The target was the N-acetyltransferase that acts on the alanine at the start of ribosomal protein bS18, here the enzyme from Staphylococcaceae. The structures and the binding changes described below were all computed; none was measured in the laboratory.

Target sequence: MEKQSIVIRPMNSDDVPAVQKIEVVSFPDSPWTEETYVHELCNNHFAHYFVAEKNDVIVGYIGLWIVVDDAQITTIAVSPESRGNGYANTLMDFIIDYCKPTVRQISLEVNVNNYHAIKLYESKGFVYGGIRKDYYGAGKDAHVMWVRLDGEKY

The site centered on Trp65, Val67 and Val68 of the target, with Asn44 and Phe46 from a neighboring loop. Around this largely nonpolar surface lay more polar ground: Thr36, His39 and Glu40 on a helix, and Asp70, Gln72, Thr74, Glu109 and Arg132 on strands. Trp32 and Tyr135 contributed from loops.

The binder was a 91-residue helical minibinder, and its starting form served as the first reference.

Starting binder sequence: SELSEEERQRRFRAQVQLLAEMSSIVMDPDASDEELEDAAEEFLEKMPELSENPEILAALAKFRKELPENPRETMKKYVVEFAKLLVSEYQ

Its first and fourth helices made most of the modelled interface. On helix 1, Phe12, Val16, Leu19, Ala20, Ser23 and Met27 faced the target's Trp65, Phe46 and Val68. On helix 4, Val80, Ala83, Leu86 and Val87 covered Trp65 and Val67, while Lys84 and Ser88 met more polar residues. Glu55, on helix 3, formed a salt bridge with target Arg132.

## Arg13 to Trp

When Arg13 was replaced by Trp, contact with the target was predicted to strengthen by a large margin. Arg13, on helix 1 of the binder, had formed a salt bridge with target Glu35 and lain against His39. Trp13 gave up the charge pairing but still packed against both residues. Elsewhere, binder Tyr90 gained a hydrogen bond to target Glu40 and contacts with Glu40 and Trp65, while Gln9 lost its hydrogen bond to Thr36. The broad aromatic side chain may have suited His39 better than a charged one, although the changes at Tyr90 could also have contributed. This variant became the reference.

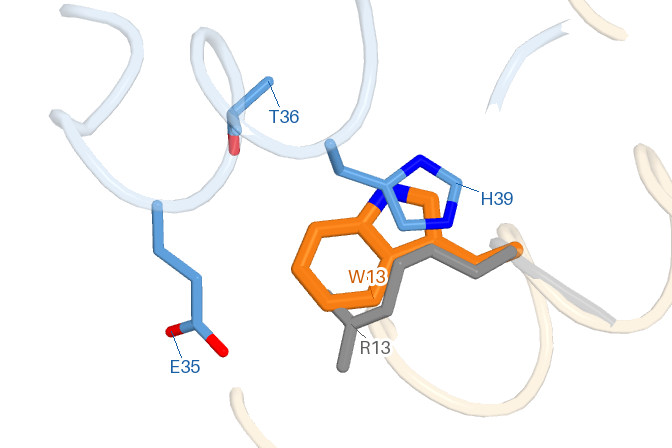
Close-up of the Arg13 to Trp edit on the binder, with the old side chain in gray, the new one in orange, and target residues Glu35, Thr36 and His39 in blue. Each close-up shows one of several predicted models, with close polar atoms joined by dashes; the discussion ignores those that don't recur across predictions.

## Ala83 to Met

Introducing Met at position 83 was predicted to lower binding to the target sharply. Ala83 sat on helix 4, where its small side chain rested against target Trp65 and Val67. Met83 kept both contacts and added one with Asp70, yet binder Val80 lost its contact with Val67 and Gln91 lost its contact with Tyr135. A likely reason is size: the longer side chain appeared to claim space that its neighbors had been using. The reference was retained.

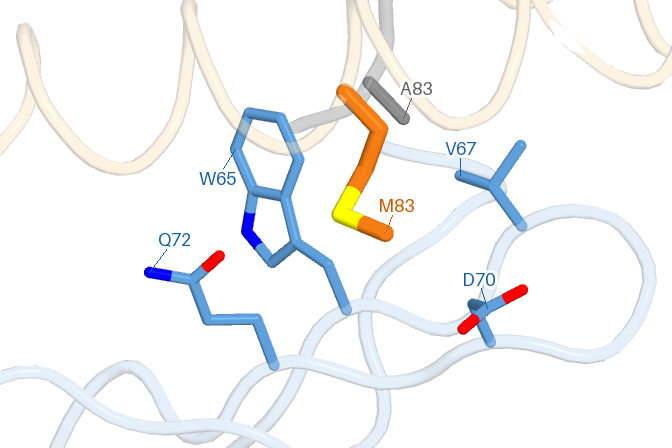
Close-up of the Ala83 to Met edit on the binder, with target residues Trp65, Val67, Asp70 and Gln72.

## Val16 to Ile

In the computational screen, Val16 to Ile was predicted to weaken binding, again by a wide margin. Val16, on helix 1, had packed against target Phe46 and Trp65. Ile16 retained Trp65 but no longer touched Phe46, while Trp13 gained a contact with Glu40. The edit added only one methylene group and kept the side chain nonpolar, so the loss probably reflected a tight fit at this position. The contacts alone do not account for so large a drop. The edit was not carried forward.

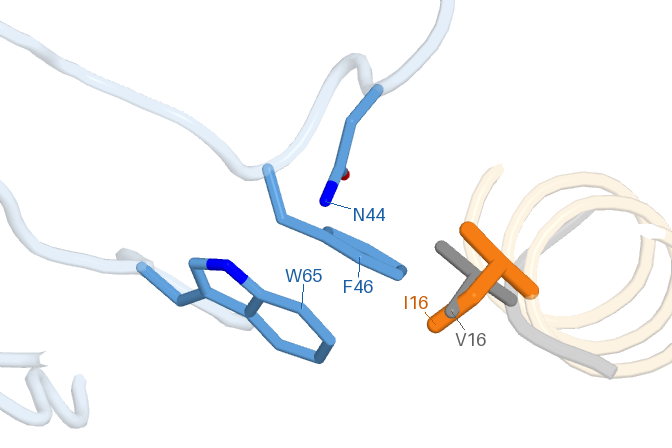
Close-up of the Val16 to Ile edit on the binder, with target residues Asn44, Phe46 and Trp65.

## Met27 to Tyr

Once Met27 was changed to Tyr, the predicted interaction with the target was severely undermined. Met27 lay towards the end of helix 1 and packed against target Val68. With Tyr27 the model did not settle on a trustworthy arrangement of the two chains, so no new contacts can be described. Tyr is bulkier, more rigid and more polar than Met, and may have been poorly matched to the nonpolar surface of Val68. The reference stayed as it was.

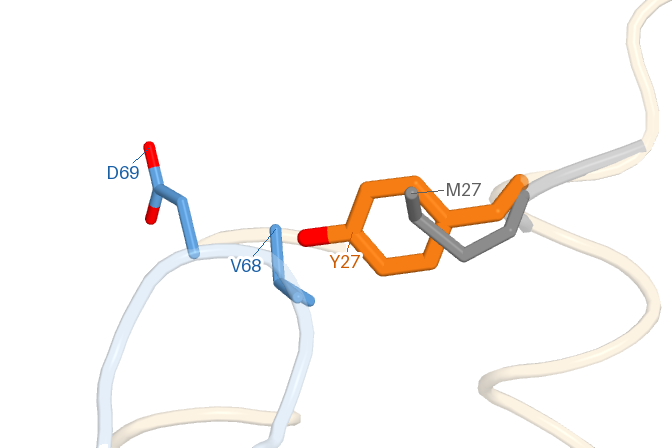
Close-up of the Met27 to Tyr edit, with the variant laid onto the earlier design's pose and target residues Val68 and Asp69 shown.

## Glu55 to Asp

On this prediction, Glu55 to Asp made binding no different, to within a small margin. Glu55, the binder's contact residue on helix 3, had formed a salt bridge with target Arg132. Asp55 carried the same charge on a shorter side chain and made no lasting contact with the target. The shorter reach plausibly explains the lost salt bridge, whose absence appeared to cost little. The edit was not adopted.

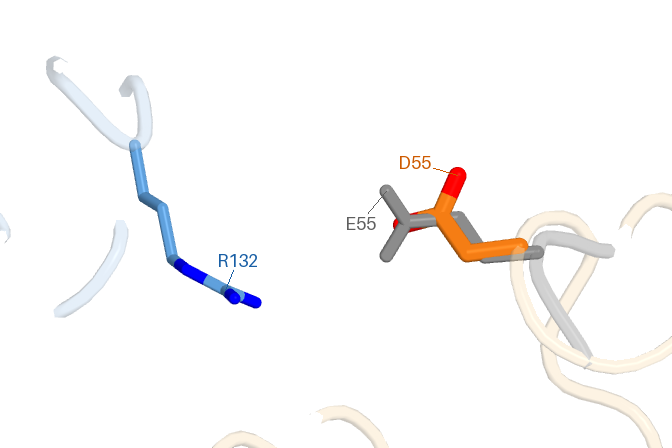
Close-up of the Glu55 to Asp edit on the binder, with target residue Arg132.

## Tyr90 to Met

When Tyr90 was replaced by Met, contact with the target was predicted to strengthen, by a plain margin though less than with Arg13 to Trp. Tyr90, near the end of helix 4, had packed against target Trp32, Thr36, Glu40 and Trp65 and formed a hydrogen bond to Glu40. Met90 gave up that hydrogen bond and the Thr36 contact, but kept the other three packing contacts, added Thr74, and formed a hydrogen bond to Trp32 through its backbone. Trp13 also gained a contact with Glu40, while Val16 lost Phe46. The flexible, nonpolar side chain may have adapted well to the two tryptophans. Met90 was carried forward alongside Trp13.

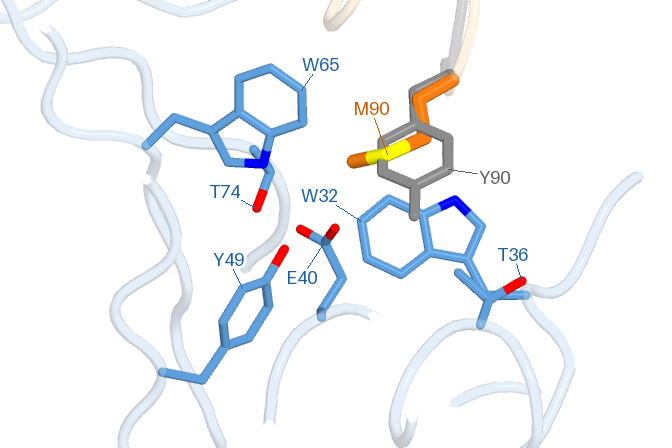
Close-up of the Tyr90 to Met edit on the binder, with target residues Trp32, Thr36, Glu40, Tyr49, Trp65 and Thr74.

## Ala83 to Met, with Met90 in place

Introducing Met83 into the updated reference was predicted to lower binding to the target by a large margin, as it had before. Ala83 still packed against target Trp65 and Val67. Met83 kept these contacts and reached Asp70 and Ala71 as well. Binder Val80 again lost Val67, and Lys84 lost its salt bridge with Asp70. The extra bulk probably disturbed these neighbors, and the change at position 90 had not made room for it. The reference was unchanged.

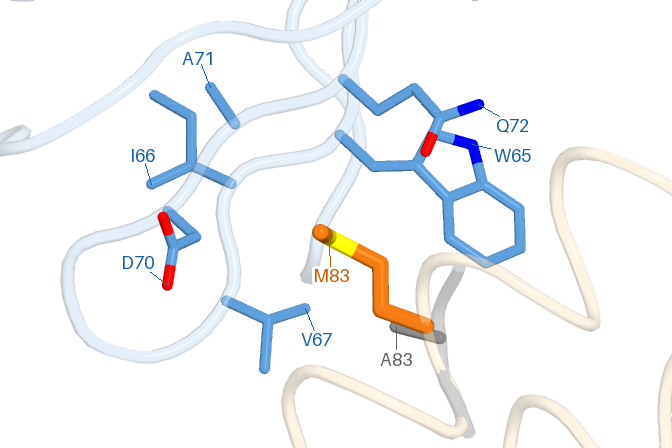
Close-up of the Ala83 to Met edit on the updated reference, with target residues Trp65, Ile66, Val67, Asp70, Ala71 and Gln72.

## Val79 to Glu

In the computational screen, Val79 to Glu was predicted to weaken binding greatly. Val79, on helix 4, sat at the margin of the interface, making only slight contact with target Val67 and Val68. With Glu79 the model again gave no dependable placement of the binder, so the new side chain's surroundings remain unknown. A negative charge beside two valines is an unfavorable pairing, which may have been the cause. The edit was dropped.

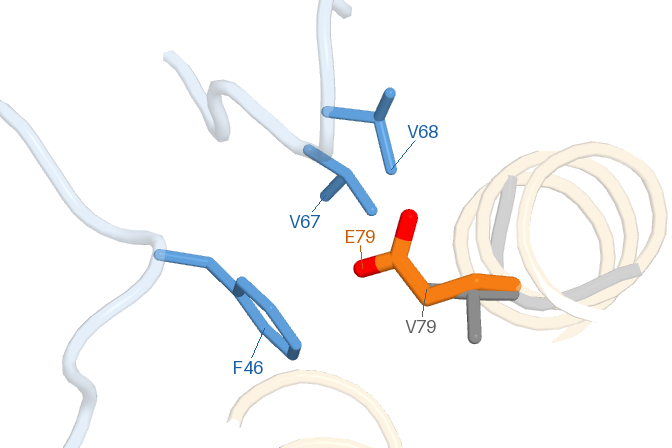
Close-up of the Val79 to Glu edit, with the variant laid onto the earlier design's pose and target residues Phe46, Val67 and Val68 shown.

## Ser88 to Ala

Once Ser88 was changed to Ala, the predicted interaction with the target was preserved much as in the reference. Ser88, on helix 4, had formed a hydrogen bond to target Arg132 and, through its backbone, another to Tyr135. Ala88 made neither and simply packed against Tyr135. The hydrogen bonds therefore seemed to add little to predicted binding, perhaps because both partners were polar residues able to interact with water instead. The reference was kept.

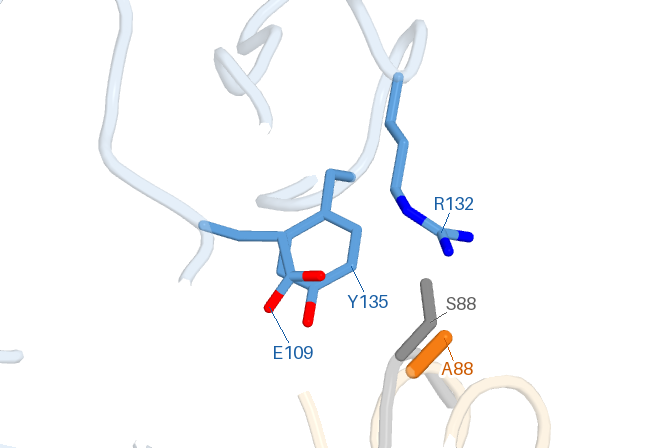
Close-up of the Ser88 to Ala edit on the binder, with target residues Glu109, Arg132 and Tyr135.

## Val79 to Ala

On this prediction, Val79 to Ala made binding about the same. The smaller side chain kept the slight contact with target Val67 and Val68 that Val79 had made. Binder Lys76 gained a contact with Val68, and the backbone hydrogen bond from Ser88 to Tyr135 was lost. Unlike Glu, Ala is uncharged and nonpolar, which may be why this position accepted it. The edit was not carried forward.

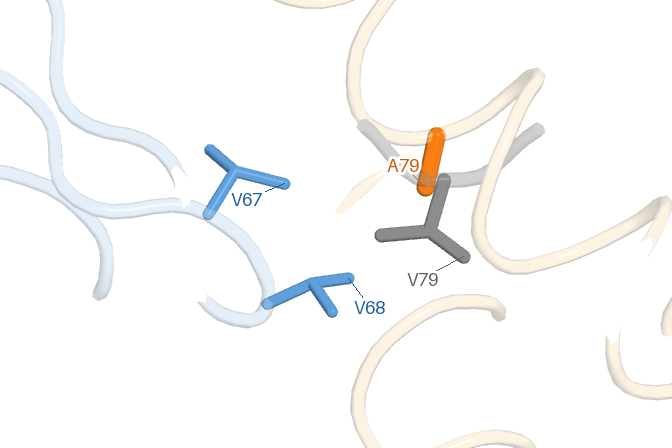
Close-up of the Val79 to Ala edit on the binder, with target residues Val67 and Val68.

## Glu55 to Pro

When Glu55 was replaced by Pro, contact with the target was predicted to persist essentially unchanged. Pro55 could not form the salt bridge that Glu55 had made with target Arg132, and it made no steady contact of its own. As with Asp55, losing the charge pairing had little predicted effect, which suggests that it was peripheral to binding. Proline often disturbs helices, so the result says nothing certain about the binder's own stability. The reference stood.

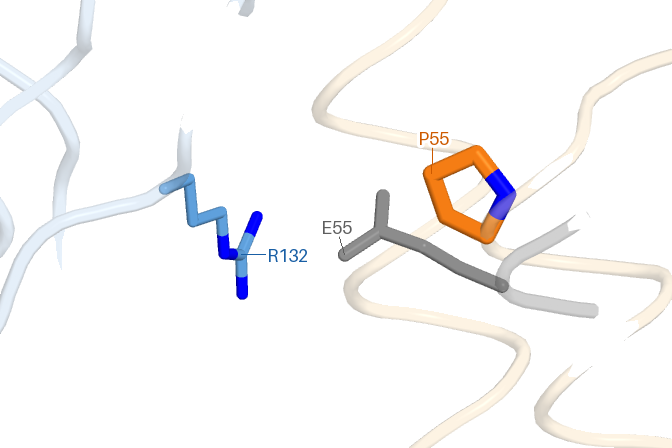
Close-up of the Glu55 to Pro edit on the binder, with target residue Arg132.

## Ser88 to Arg

Introducing Arg88 was predicted to leave binding to the target about level. In place of the two hydrogen bonds made by Ser88, Arg88 formed a salt bridge with target Glu109 and packed against Arg132 and Tyr135. It also lay close to the like charge of Arg132. Attraction to Glu109 and repulsion from Arg132 may have roughly offset each other. Val79 gained a contact with Val68, but the edit was not adopted.

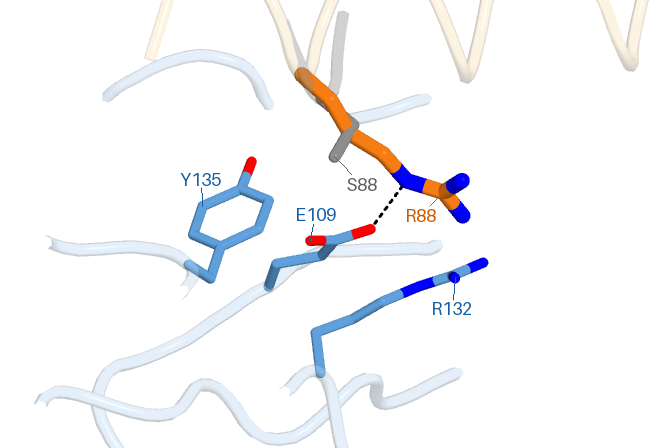
Close-up of the Ser88 to Arg edit on the binder, with target residues Glu109, Arg132 and Tyr135.

## Ser88 to Tyr

In the computational screen, Ser88 to Tyr was predicted to leave binding nearly unchanged. Tyr88 packed against target Arg132 and Tyr135, the same two residues that Ser88 had met through hydrogen bonds. The larger aromatic surface may have made up for the lost hydrogen bonds, though Ala88 had fared similarly with much less surface. The reference was retained.

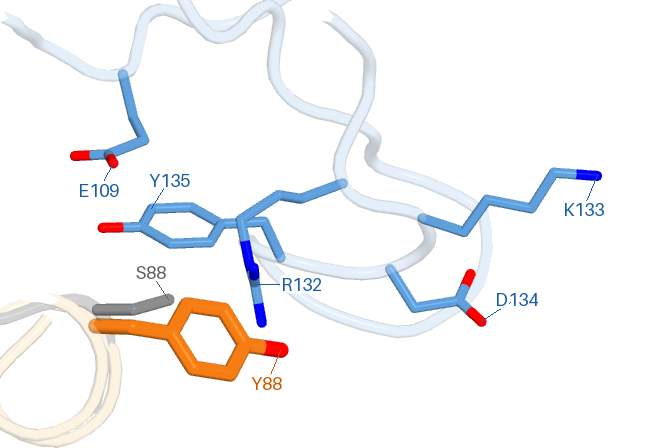
Close-up of the Ser88 to Tyr edit on the binder, with target residues Glu109, Arg132, Lys133, Asp134 and Tyr135.

## Ser23 to Tyr

Once Ser23 was changed to Tyr, the predicted interaction with the target was undermined, plainly but less severely than with Met83. Ser23, on helix 1, had packed against target Phe46. Tyr23 kept that contact and added His45, Val67 and Val68. More contacts thus accompanied weaker predicted binding. The bulk of the new side chain may have strained a close-packed region, but the contacts do not show this directly. The edit was discarded.

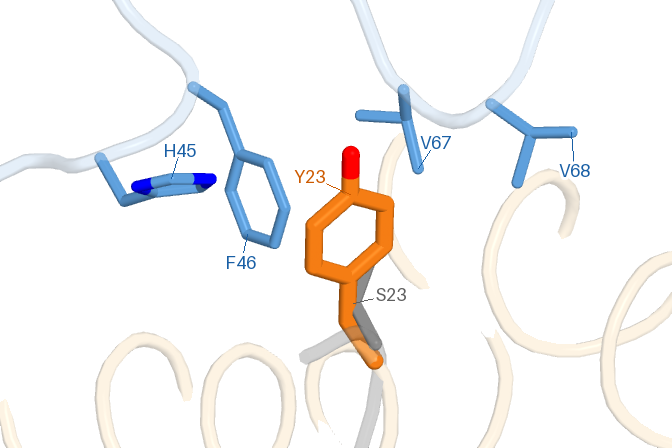
Close-up of the Ser23 to Tyr edit on the binder, with target residues His45, Phe46, Val67 and Val68.

## Ala83 to Trp

On this prediction, Ala83 to Trp made binding much weaker. Trp83 held on to target Trp65 and Val67 and gained Asn44 and Phe46, but the binder shifted on the target. Val16 and Leu86 lost their contacts with Trp65, and Trp13 exchanged Glu40 for Asn43 and Asn44. The side chain was probably too large for the space Ala83 had occupied, displacing contacts on both helices. The reference was unchanged.

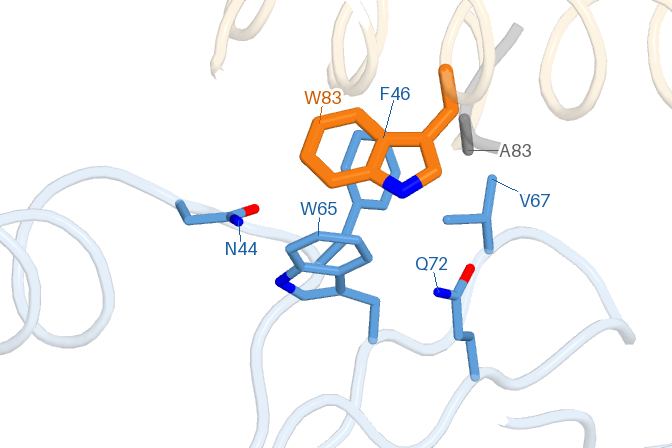
Close-up of the Ala83 to Trp edit on the binder, with target residues Asn44, Phe46, Trp65, Val67 and Gln72.

## Leu19 to Ala

When Leu19 was replaced by Ala, contact with the target was predicted to persist at about the same strength. Leu19, on helix 1, had packed against target Phe46, and the smaller Ala19 still did. Lys76 gained Val68 and Val79 gained Val67, while Ser88 lost its backbone hydrogen bond to Tyr135. Since Ala is also nonpolar, it may have supplied enough of the contact that Phe46 required. The edit was not taken up.

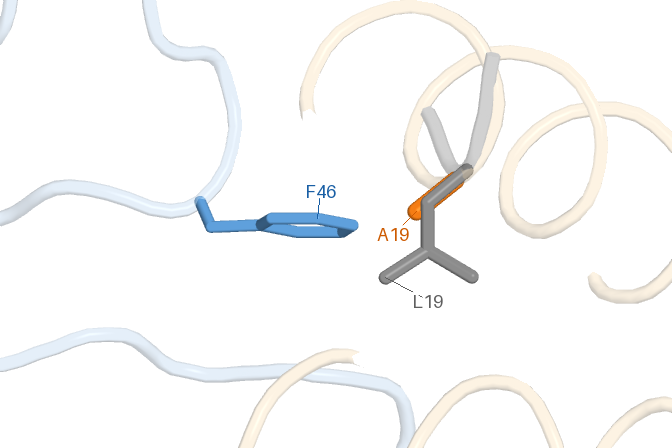
Close-up of the Leu19 to Ala edit on the binder, with target residue Phe46.

## Trp13 to Arg

Introducing Arg at position 13, which restored the starting residue while Met90 remained, was predicted to leave binding to the target about the same. Trp13 had packed against target His39 and Glu40. Arg13 packed against Glu35 and His39 and regained the salt bridge with Glu35. Phe12 gained Trp65 and Val16 gained Phe46, while Ser88 lost its hydrogen bond to Arg132. Charge pairing and aromatic packing may have been nearly interchangeable here once Met90 was present. Trp13 was kept.

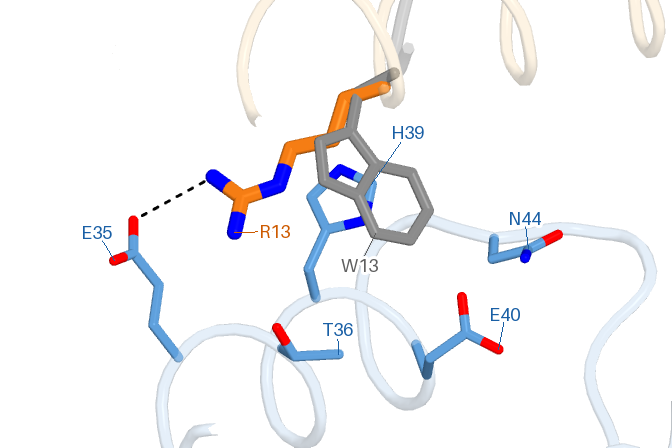
Close-up of the Trp13 to Arg edit on the binder, with target residues Glu35, Thr36, His39, Glu40 and Asn44.

The best design overall therefore carried two edits, Arg13 to Trp and Tyr90 to Met. Its predicted binding was far stronger than that of the starting design, and its modelled interface was confident.

Final binder sequence: SELSEEERQRRFWAQVQLLAEMSSIVMDPDASDEELEDAAEEFLEKMPELSENPEILAALAKFRKELPENPRETMKKYVVEFAKLLVSEMQ

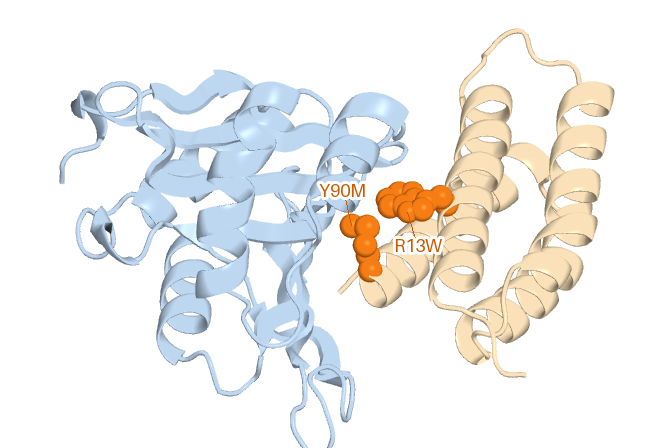
The whole final complex, with the target in pale blue, the binder in pale orange, and the side chains that differ from the start as orange spheres.

## What the target favored

The predictions favored a compact, nonpolar interface built on binder helices 1 and 4 around target Trp65, Val67, Val68 and Phe46. Position 83 called for a small side chain: Ala was preferred, and both Met and Trp were costly even though they touched more of the target. Position 16 favored Val over the slightly larger Ile, position 23 favored Ser over Tyr, and position 27 favored Met over Tyr. At position 19, Leu and Ala served about equally well against Phe46.

Near Trp32, Glu40 and Trp65, a flexible nonpolar residue at position 90 was favored, with Met predicted to outperform Tyr. Position 13 calls for more caution. Trp was far better than Arg while Tyr90 was present, but the two were nearly equal once Met90 was in place, so the benefit of Trp13 depended on its surroundings.

At the edge of the site, position 79 accepted Val or Ala but not the charged Glu. Position 88 tolerated Ser, Ala, Arg and Tyr alike, and position 55 tolerated the loss of its salt bridge with Arg132. These polar contacts appeared to matter less than the fit at the center. For this target, the predictions favor preserving that close fit, avoiding added bulk at positions 16, 23 and 83, and keeping negative charge away from Val67 and Val68. A longer list of contacts was not, by itself, a sign of stronger predicted binding.